The target is chorismate mutase from Bacillales.

Target sequence: MRAIRGATTIETNSPEAIYAATKELFEEILTQNEITDSEQLTSVIITVTEDIFAAFPAKAVRETPGFEYVPVMGMQEIPVPNSLPMCIRFMVFTDLHKPLEAINHVYLRGAKVLRPDLVKEEDA

Starting minibinder sequence: SMFELLVKGARLEVELAPTLSEAYQKARQFYMFAVSNGLLTEEEYNEFGKELTEMSKEWIRKNEGQ

Backbone model:
């Protein structure tokens, strides 16, 4: 069993913005880790920063075709002062049997600042 | 309108909040009140979210950009 990390940001605390960014992030996680079957997923945990409360991001995962039965839980992220605002974070639990370094963690939009060490500048 | 009353009430309470975390909590309280009581349309919830985001940005500009 492995876990996949993801993060993204939004500009507006609105249902539309939350769902769009959550869907984008989830689909990118699936693509970059070659996950095509929901049976490869055990569960998903989503956290949001304090400034995000207009909708449950879990809805965007649940509405992804083929992934309706994957358990998803939402939580508030630890509110560390001066941390990245408007941020949606994922932890995706999977039964993939890969080395830790072979898992593709996904950081989109403004969240790329969280793991610059995982994003190779030469790969841009 | 109910939307205008919610926005006006939220703006007042957010503006008076002593900390950023409390500003977010006030904004959230108004949003949750609207949701729990079915007060807005789907389109209005999106617009309310935009208004609440701007209120938080205004709070930051007034209190941390001094």
């Amino acid at each position: 069993m492995r876990a996949i990390r993801g993060a993204t940001t939004i500009e507006t605390n609105s249902p539309e913005a939350i769902y769009a960014a959550t869907k984008e992030l989830f689909e990118e996680i699936l693509t970059q880790n070659e996950i095509t079957d929901s049976e490869q997923l055990t569960s998903v945990i989503i956290t949001v920063t304090e400034d995000i409360f207009a909708a449950f991001p879990a809805k965007a995962v649940r509405e992804t075709p083929g992934f309706e039965y994957v358990p998803v839980m939402g939580m508030q992220e630890i509110p560390v002062p001066n941390s990245l605002p408007m941020c949606i974070r994922f932890m995706v639990f999977t039964d993939l049997h890969k080395p830790l370094e072979a898992i593709n963690h996904v950081y989109l939009r403004g969240a790329k600042v969280l793991r610059p060490d995982l994003v190779k500048e030469e790969d841009a | 309108s109910m939307f205008e009353l919610l926005v006006k009430g939220a703006r007042l309470e957010v503006e008076l909040a002593p900390t950023l975390s409390e500003a977010y909590q006030k904004a959230r309280q108004f949003y949750m009140f609207a949701v729990s009581n079915g007060l807005l349309t789907e389109e209005e919830y999106n617009e309310f979210g935009k208004e609440l985001t701007e209120m938080s940005k205004e709070w930051i500009r007034k209190n941390e950009g001094q």

All the structures and binding changes described here are computational predictions, not experimental observations.

In helix 2 of the binder, Tyr31 rests against the target's Phe53 and Ala54 and hydrogen-bonds to the Ala54 backbone. Would you expect Tyr31→Asp to bind less or more avidly than the parent sequence, the best design so far?

Result: Less avidly, by prediction, and no reliable bound arrangement emerges. Aspartate is probably too short to reach the backbone and too polar to replace a ring against hydrophobic neighbors. Tyr31 stays.

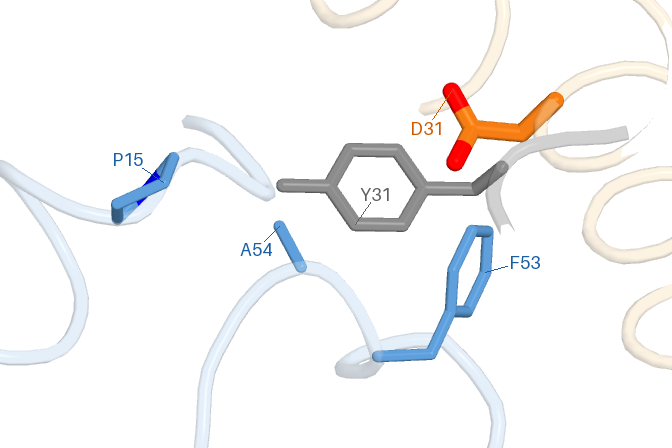
Tyr31→Asp near the target's Pro15, Phe53 and Ala54, with the old side chain gray, the new one orange and target residues blue. The close-ups each come from a single predicted structure, whose polar contacts are dashed; the text follows the consensus of the predictions, so the two can differ.

Gly49, in binder helix 3, just grazes the target's loop residues Thr12, Asn13 and Ser14. Is Gly49→Glu a predicted upgrade?

Result: No, it's a downgrade, and the binder's placement becomes uncertain. Having no side chain may be what lets glycine sit so near this loop, where glutamate would crowd it.

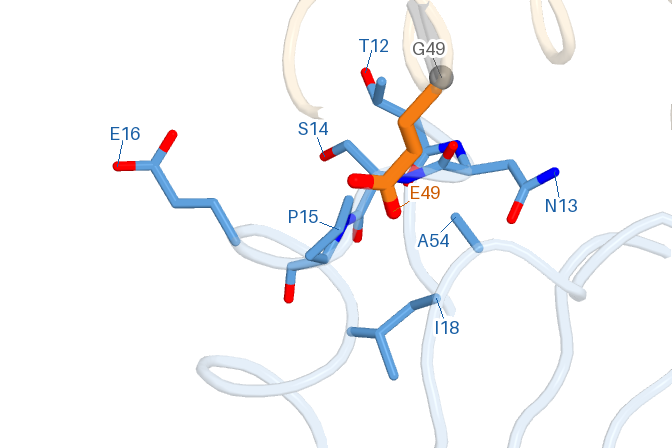
Gly49→Glu laid onto the parent's pose, near target residues including Thr12, Asn13 and Ser14.

The binder's Arg28, in helix 2, lies against the target's Phe53. Is predicted binding impaired by Arg28→Trp?

Result: Yes, impaired, with no convincing pose. A flexible arginine can drape itself along an aromatic ring, whereas rigid, bulky tryptophan may not fit the same space.

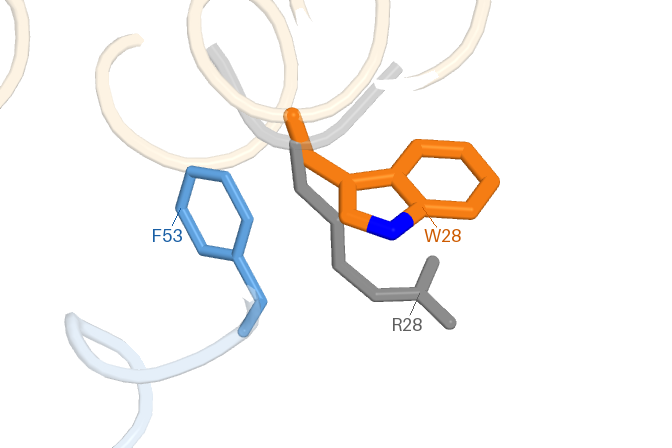
Arg28→Trp beside the target's Phe53.

Ser21 in binder helix 2 hydrogen-bonds to the target's Glu50, and Asn46 in helix 3 to the backbone of the target's Glu16. Does Ser21→Glu/Asn46→Lys undermine what the parent sequence does well?

Result: Yes, the prediction is that it does, and the complex cannot be modelled reliably. Glutamate would face a like charge, and lysine may overshoot the backbone that asparagine reaches. Either could be responsible.

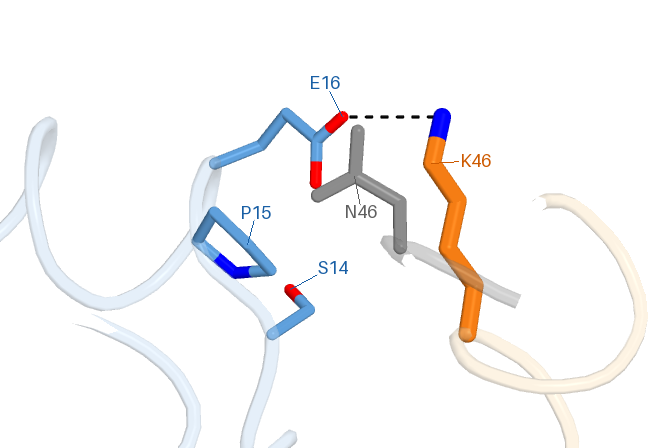
Asn46→Lys near the target's Ser14, Pro15 and Glu16.

Ile60, late in binder helix 3, makes no lasting contact with the target. A quick check on Ile60→Lys: predicted gain, loss or wash?

Result: Gain. Lys60 brushes the target's Pro85, while the binder's Ala27 and Tyr31 lose their packing against the target's Phe53. These contacts do not explain the improvement, though lysine may suit an exposed position better than isoleucine. Lys60 joins the parent sequence.

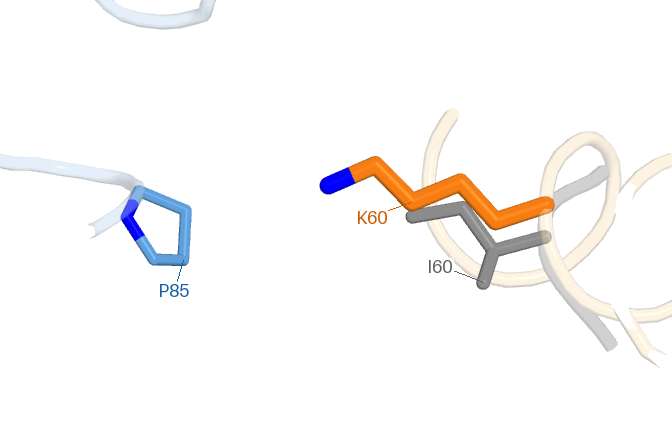
Ile60→Lys near the target's Pro85.

Lys50 and Thr53 of binder helix 3 both press against the target's Thr12, and Thr53 also hydrogen-bonds to the backbone of the target's Asn13. Does Lys50→Met/Thr53→Ile strengthen or weaken the modelled complex?

Result: It weakens it greatly, leaving no dependable pose. Isoleucine branches like threonine but lacks the hydroxyl, and methionine removes a positive charge near an acidic surface. Both plausibly hurt, but this design cannot separate them.

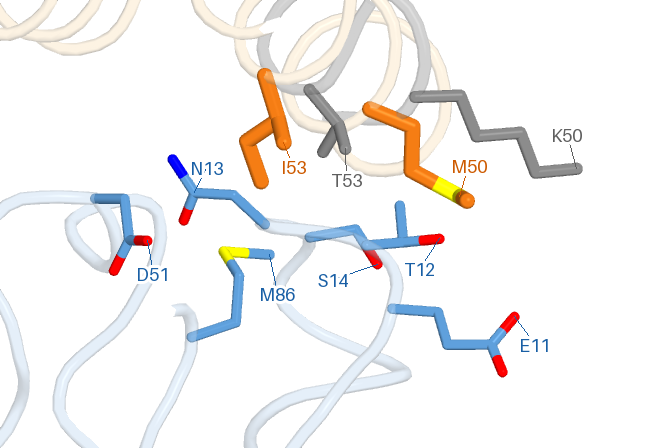
Lys50→Met/Thr53→Ile laid onto the parent's pose, near target residues including Glu11, Thr12 and Asn13.

Return to the binder's Ser21 and its hydrogen bond with the target's Glu50. Can you tell me whether Ser21→Tyr binds less or more avidly than the parent sequence?

Result: Less avidly, according to the prediction. Tyrosine leans on Glu50 but the hydrogen bond is gone. Its hydroxyl probably sits too far from the helix to do serine's job.

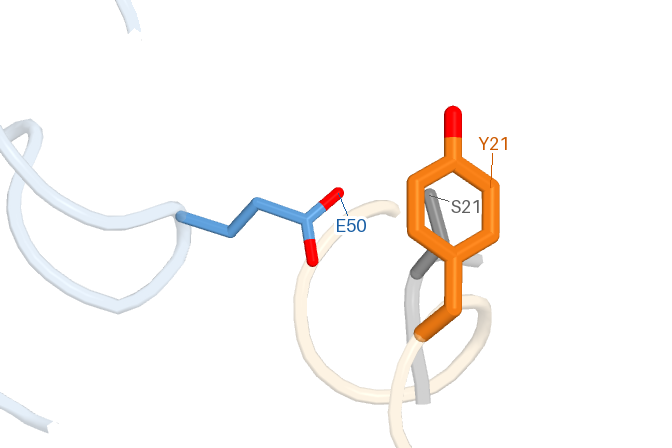
Ser21→Tyr beside the target's Glu50.

In binder helix 2, Tyr24 lies across the target's Glu50 and Asp51, while Ala27 now only skims the target's Phe53. Is Tyr24→Glu/Ala27→Leu an upgrade for predicted binding?

Result: No, it's a large downgrade, and the docking becomes uncertain. Putting a third carboxylate beside two others should be costly, and leucine may crowd Phe53. Their shares of the loss are unknown.

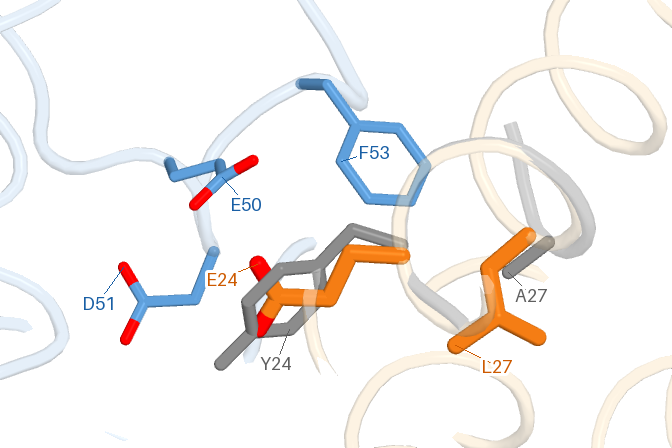
Tyr24→Glu/Ala27→Leu laid onto the parent's pose, near the target's Glu50, Asp51 and Phe53.

Now take the binder's Thr53 alone, with its packing on the target's Thr12 and its bond to the Asn13 backbone. Is modelled binding impaired by Thr53→Lys?

Result: Yes, severely, and no trustworthy pose remains. Like isoleucine before it, lysine offers no hydroxyl close to the helix. This suggests that the site needs a compact hydrogen-bonding side chain.

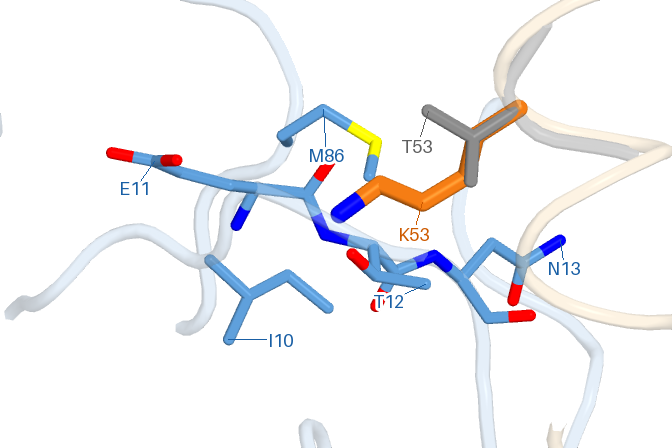
Thr53→Lys laid onto the parent's pose, near target residues including Glu11, Thr12 and Asn13.

One turn further along binder helix 3, Lys57 has no stable contact with the target. Does Lys57→Arg undermine the parent sequence's predicted binding?

Result: No, it builds on it. Arg57 forms a salt bridge with the target's Glu11 and a hydrogen bond to that residue's backbone. The charge is unchanged, so the advantage probably lies in arginine's reach and its broad guanidinium group, which can serve two partners at once. Arg57 is carried forward.

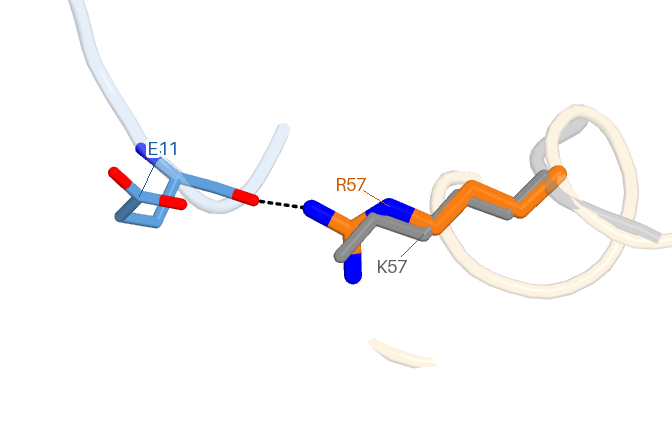
Lys57→Arg beside the target's Glu11.

In the current parent sequence, Ala27 again sits snugly against the target's Phe53. What is the forecast for Ala27→Gln: gain, loss or wash?

Result: Loss. Glutamine still meets Phe53 but adds no new interaction. A larger side chain may hold helix 2 away from a ring that alanine lets it approach.

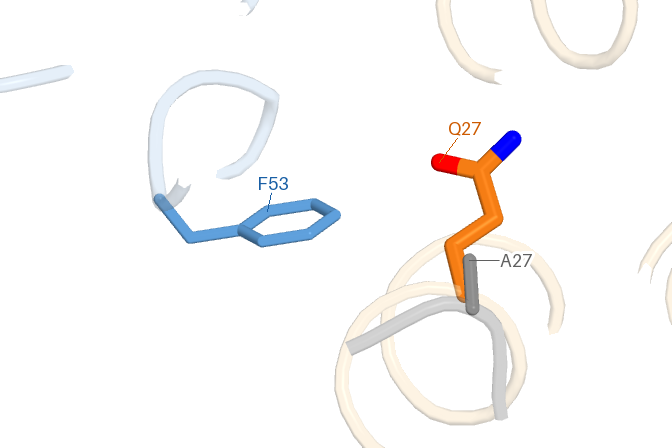
Ala27→Gln beside the target's Phe53.

Tyr45, early in binder helix 3, makes only glancing contact with the target's Pro15. Should Tyr45→Ile strengthen or weaken the complex?

Result: It weakens it in the model, although isoleucine packs more fully against Pro15. The contacts do not account for the loss, and a closer touch is evidently no guarantee of improvement.

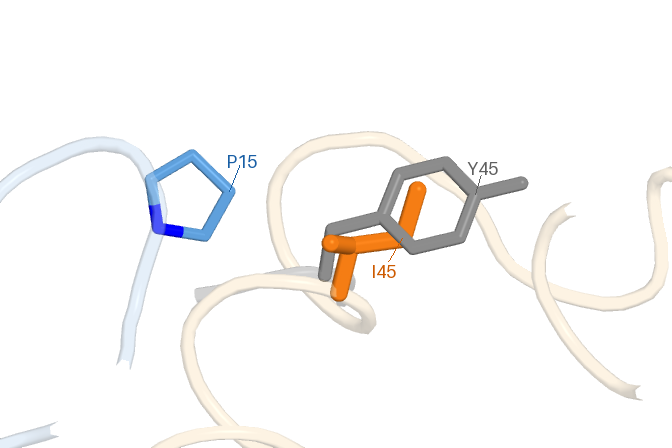
Tyr45→Ile beside the target's Pro15.

The binder's Tyr31 still lies against the target's Ala54 and hydrogen-bonds to its backbone. May I ask whether Tyr31→Met binds less or more avidly than the parent sequence?

Result: Far less avidly in the prediction, with no well-defined pose. Methionine is hydrophobic and aspartate polar, yet both lose ground. The likely requirement is tyrosine's combination of a flat ring and a hydroxyl at its tip.

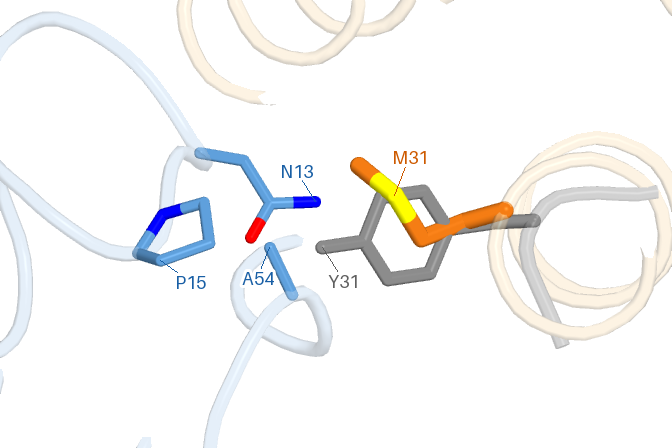
Tyr31→Met near the target's Asn13, Pro15 and Ala54.

The binder's Tyr24 covers the target's Glu50 and Asp51, and its Ala27 rests on the target's Phe53. Is Tyr24→Arg/Ala27→Glu a predicted upgrade?

Result: No, it's a steep downgrade. Arg24 packs against Asp51 and forms a salt bridge with it, but no longer covers Glu50. Glu27 scarcely reaches Phe53, and the binder's Ser21 loses its bond to Glu50. One new ion pair apparently cannot repay the disturbed fit, whichever substitution causes it.

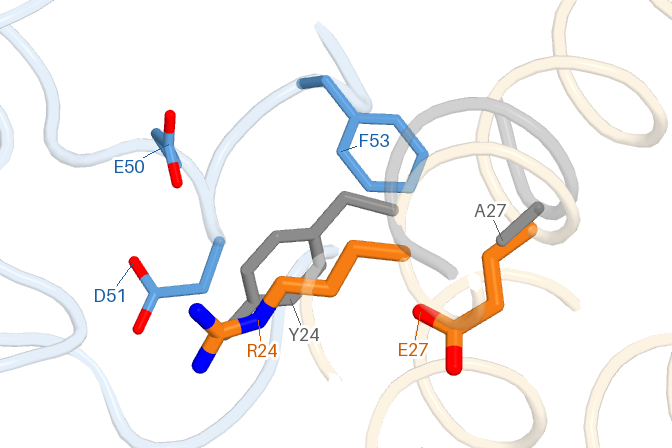
Tyr24→Arg/Ala27→Glu near the target's Glu50, Asp51 and Phe53.

Consider the binder's Ala27 on its own again, against the target's Phe53. Is computed binding impaired by Ala27→Met?

Result: Yes, impaired, even though methionine keeps the contact with Phe53. Since polar glutamine and nonpolar methionine both do worse than alanine, size is a likelier problem than polarity.

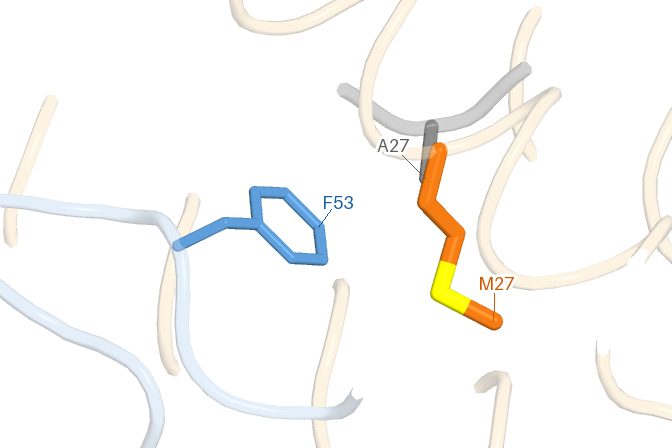
Ala27→Met beside the target's Phe53.

The binder's Tyr45 grazes the target's Pro15, while Glu64, at the far end of helix 3, has no persistent target contact. Does Tyr45→Lys/Glu64→Leu undermine the parent sequence's predicted binding?

Result: No, it builds on it substantially. Lys45 packs against Pro15, and Leu64 makes no lasting contact. Packing alone is an unlikely explanation, since isoleucine at 45 achieved that too. The pair makes the binder more positive, which may suit this acidic site, and leucine may steady the helix. Neither can be credited individually, and both are kept.

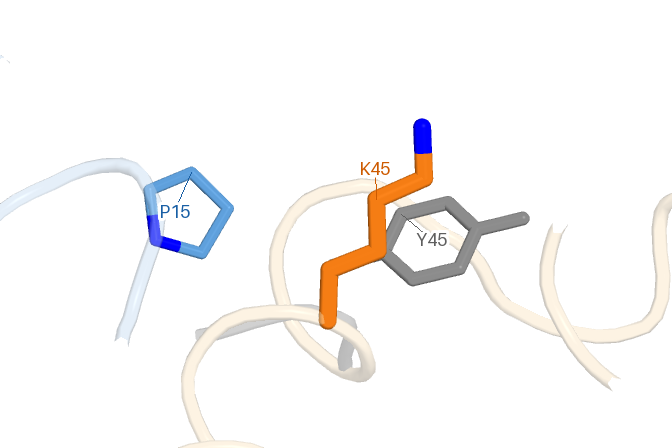
Tyr45→Lys beside the target's Pro15.

Pro18 and Gly38 lie in binder loops, and neither stays in touch with the target. A quick check on Pro18→Lys/Gly38→Asp: predicted gain, loss or wash?

Result: Loss. The new residues make no steady contacts either, so the interface offers no explanation. Proline and glycine often shape turns, and replacing them may disturb how the helices are held.

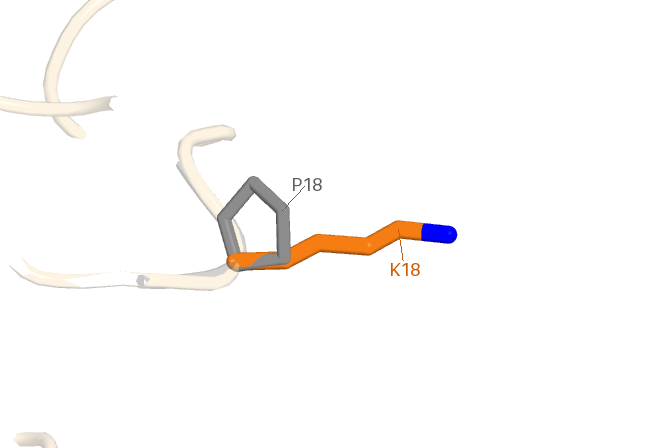
Pro18→Lys, with no target residue close enough to be drawn.

The binder's Tyr24 still spans the target's Glu50 and Asp51. Does Tyr24→His strengthen or weaken the modelled complex?

Result: It weakens it greatly. Histidine contacts the same two residues, and the binder's Gln66 even gains a hydrogen bond to the target's Asn82, so the contacts do not explain the drop. Tyrosine's larger ring may simply cover this patch better, which would fit the losses in the designs carrying glutamate or arginine here.

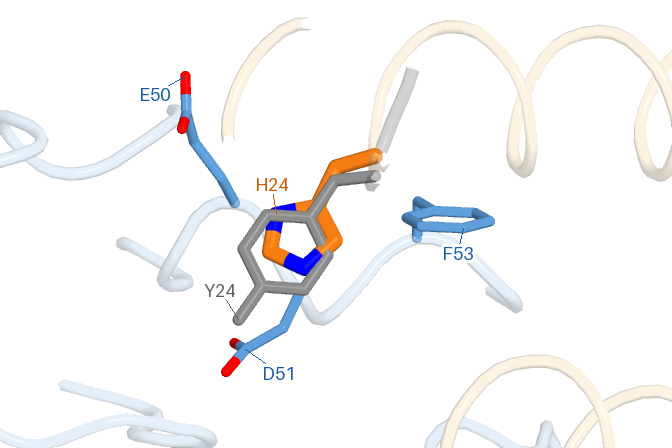
Tyr24→His near the target's Glu50, Asp51 and Phe53.

The best design overall carries Tyr45→Lys/Lys57→Arg/Ile60→Lys/Glu64→Leu. It is predicted to bind far better than the starting sequence, and its interface is modelled with confidence.

Final sequence: SMFELLVKGARLEVELAPTLSEAYQKARQFYMFAVSNGLLTEEEKNEFGKELTEMSREWKRKNLGQ

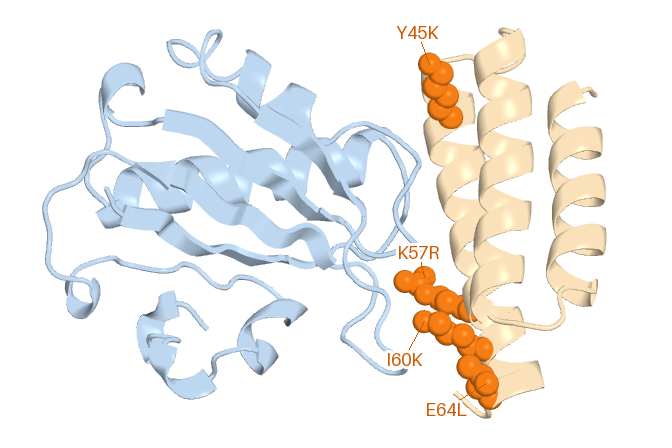
The whole final complex, with the target pale blue, the binder pale orange and the side chains that differ from the start as orange spheres.

So what does this target want from a binder? Along its Glu50 to Ala54 loop, the predictions favor the original face of binder helix 2. That means a small hydrogen-bond donor at 21 for Glu50, tyrosine at 24 over Glu50 and Asp51, and tyrosine at 31 to pack on Phe53 and Ala54 and bond to the Ala54 backbone. The target's Phe53 is also enclosed by the binder's small Ala27, flexible Arg28 and, from helix 3, hydrophobic Leu52, which was never varied.

Along the target's Glu11 to Glu16 stretch, the predictions favor close approach and backbone hydrogen bonds from helix 3. Glycine at 49 leaves room, threonine at 53 bonds to the Asn13 backbone, and arginine at 57 holds Glu11 by both side chain and backbone. The binder's Asn46 reaches the Glu16 backbone and its Lys50 lies on Thr12, though these two were changed only in pairs. Lysine at 60 is favored too, as is lysine at 45, against the target's Pro15, together with leucine at 64. Every accepted design adds or reshapes positive charge on helix 3, but lysine at 53 shows that charge is no replacement for fit.

The predictions argue against replacing Tyr24, Tyr31 or Thr53 of the binder, enlarging positions 27 or 49, putting bulky rings at 21 or 28, and changing the loop proline and glycine together. Every design that introduces an acidic residue also fares worse. A new contact is not enough by itself, since several designs gain one and still lose predicted affinity.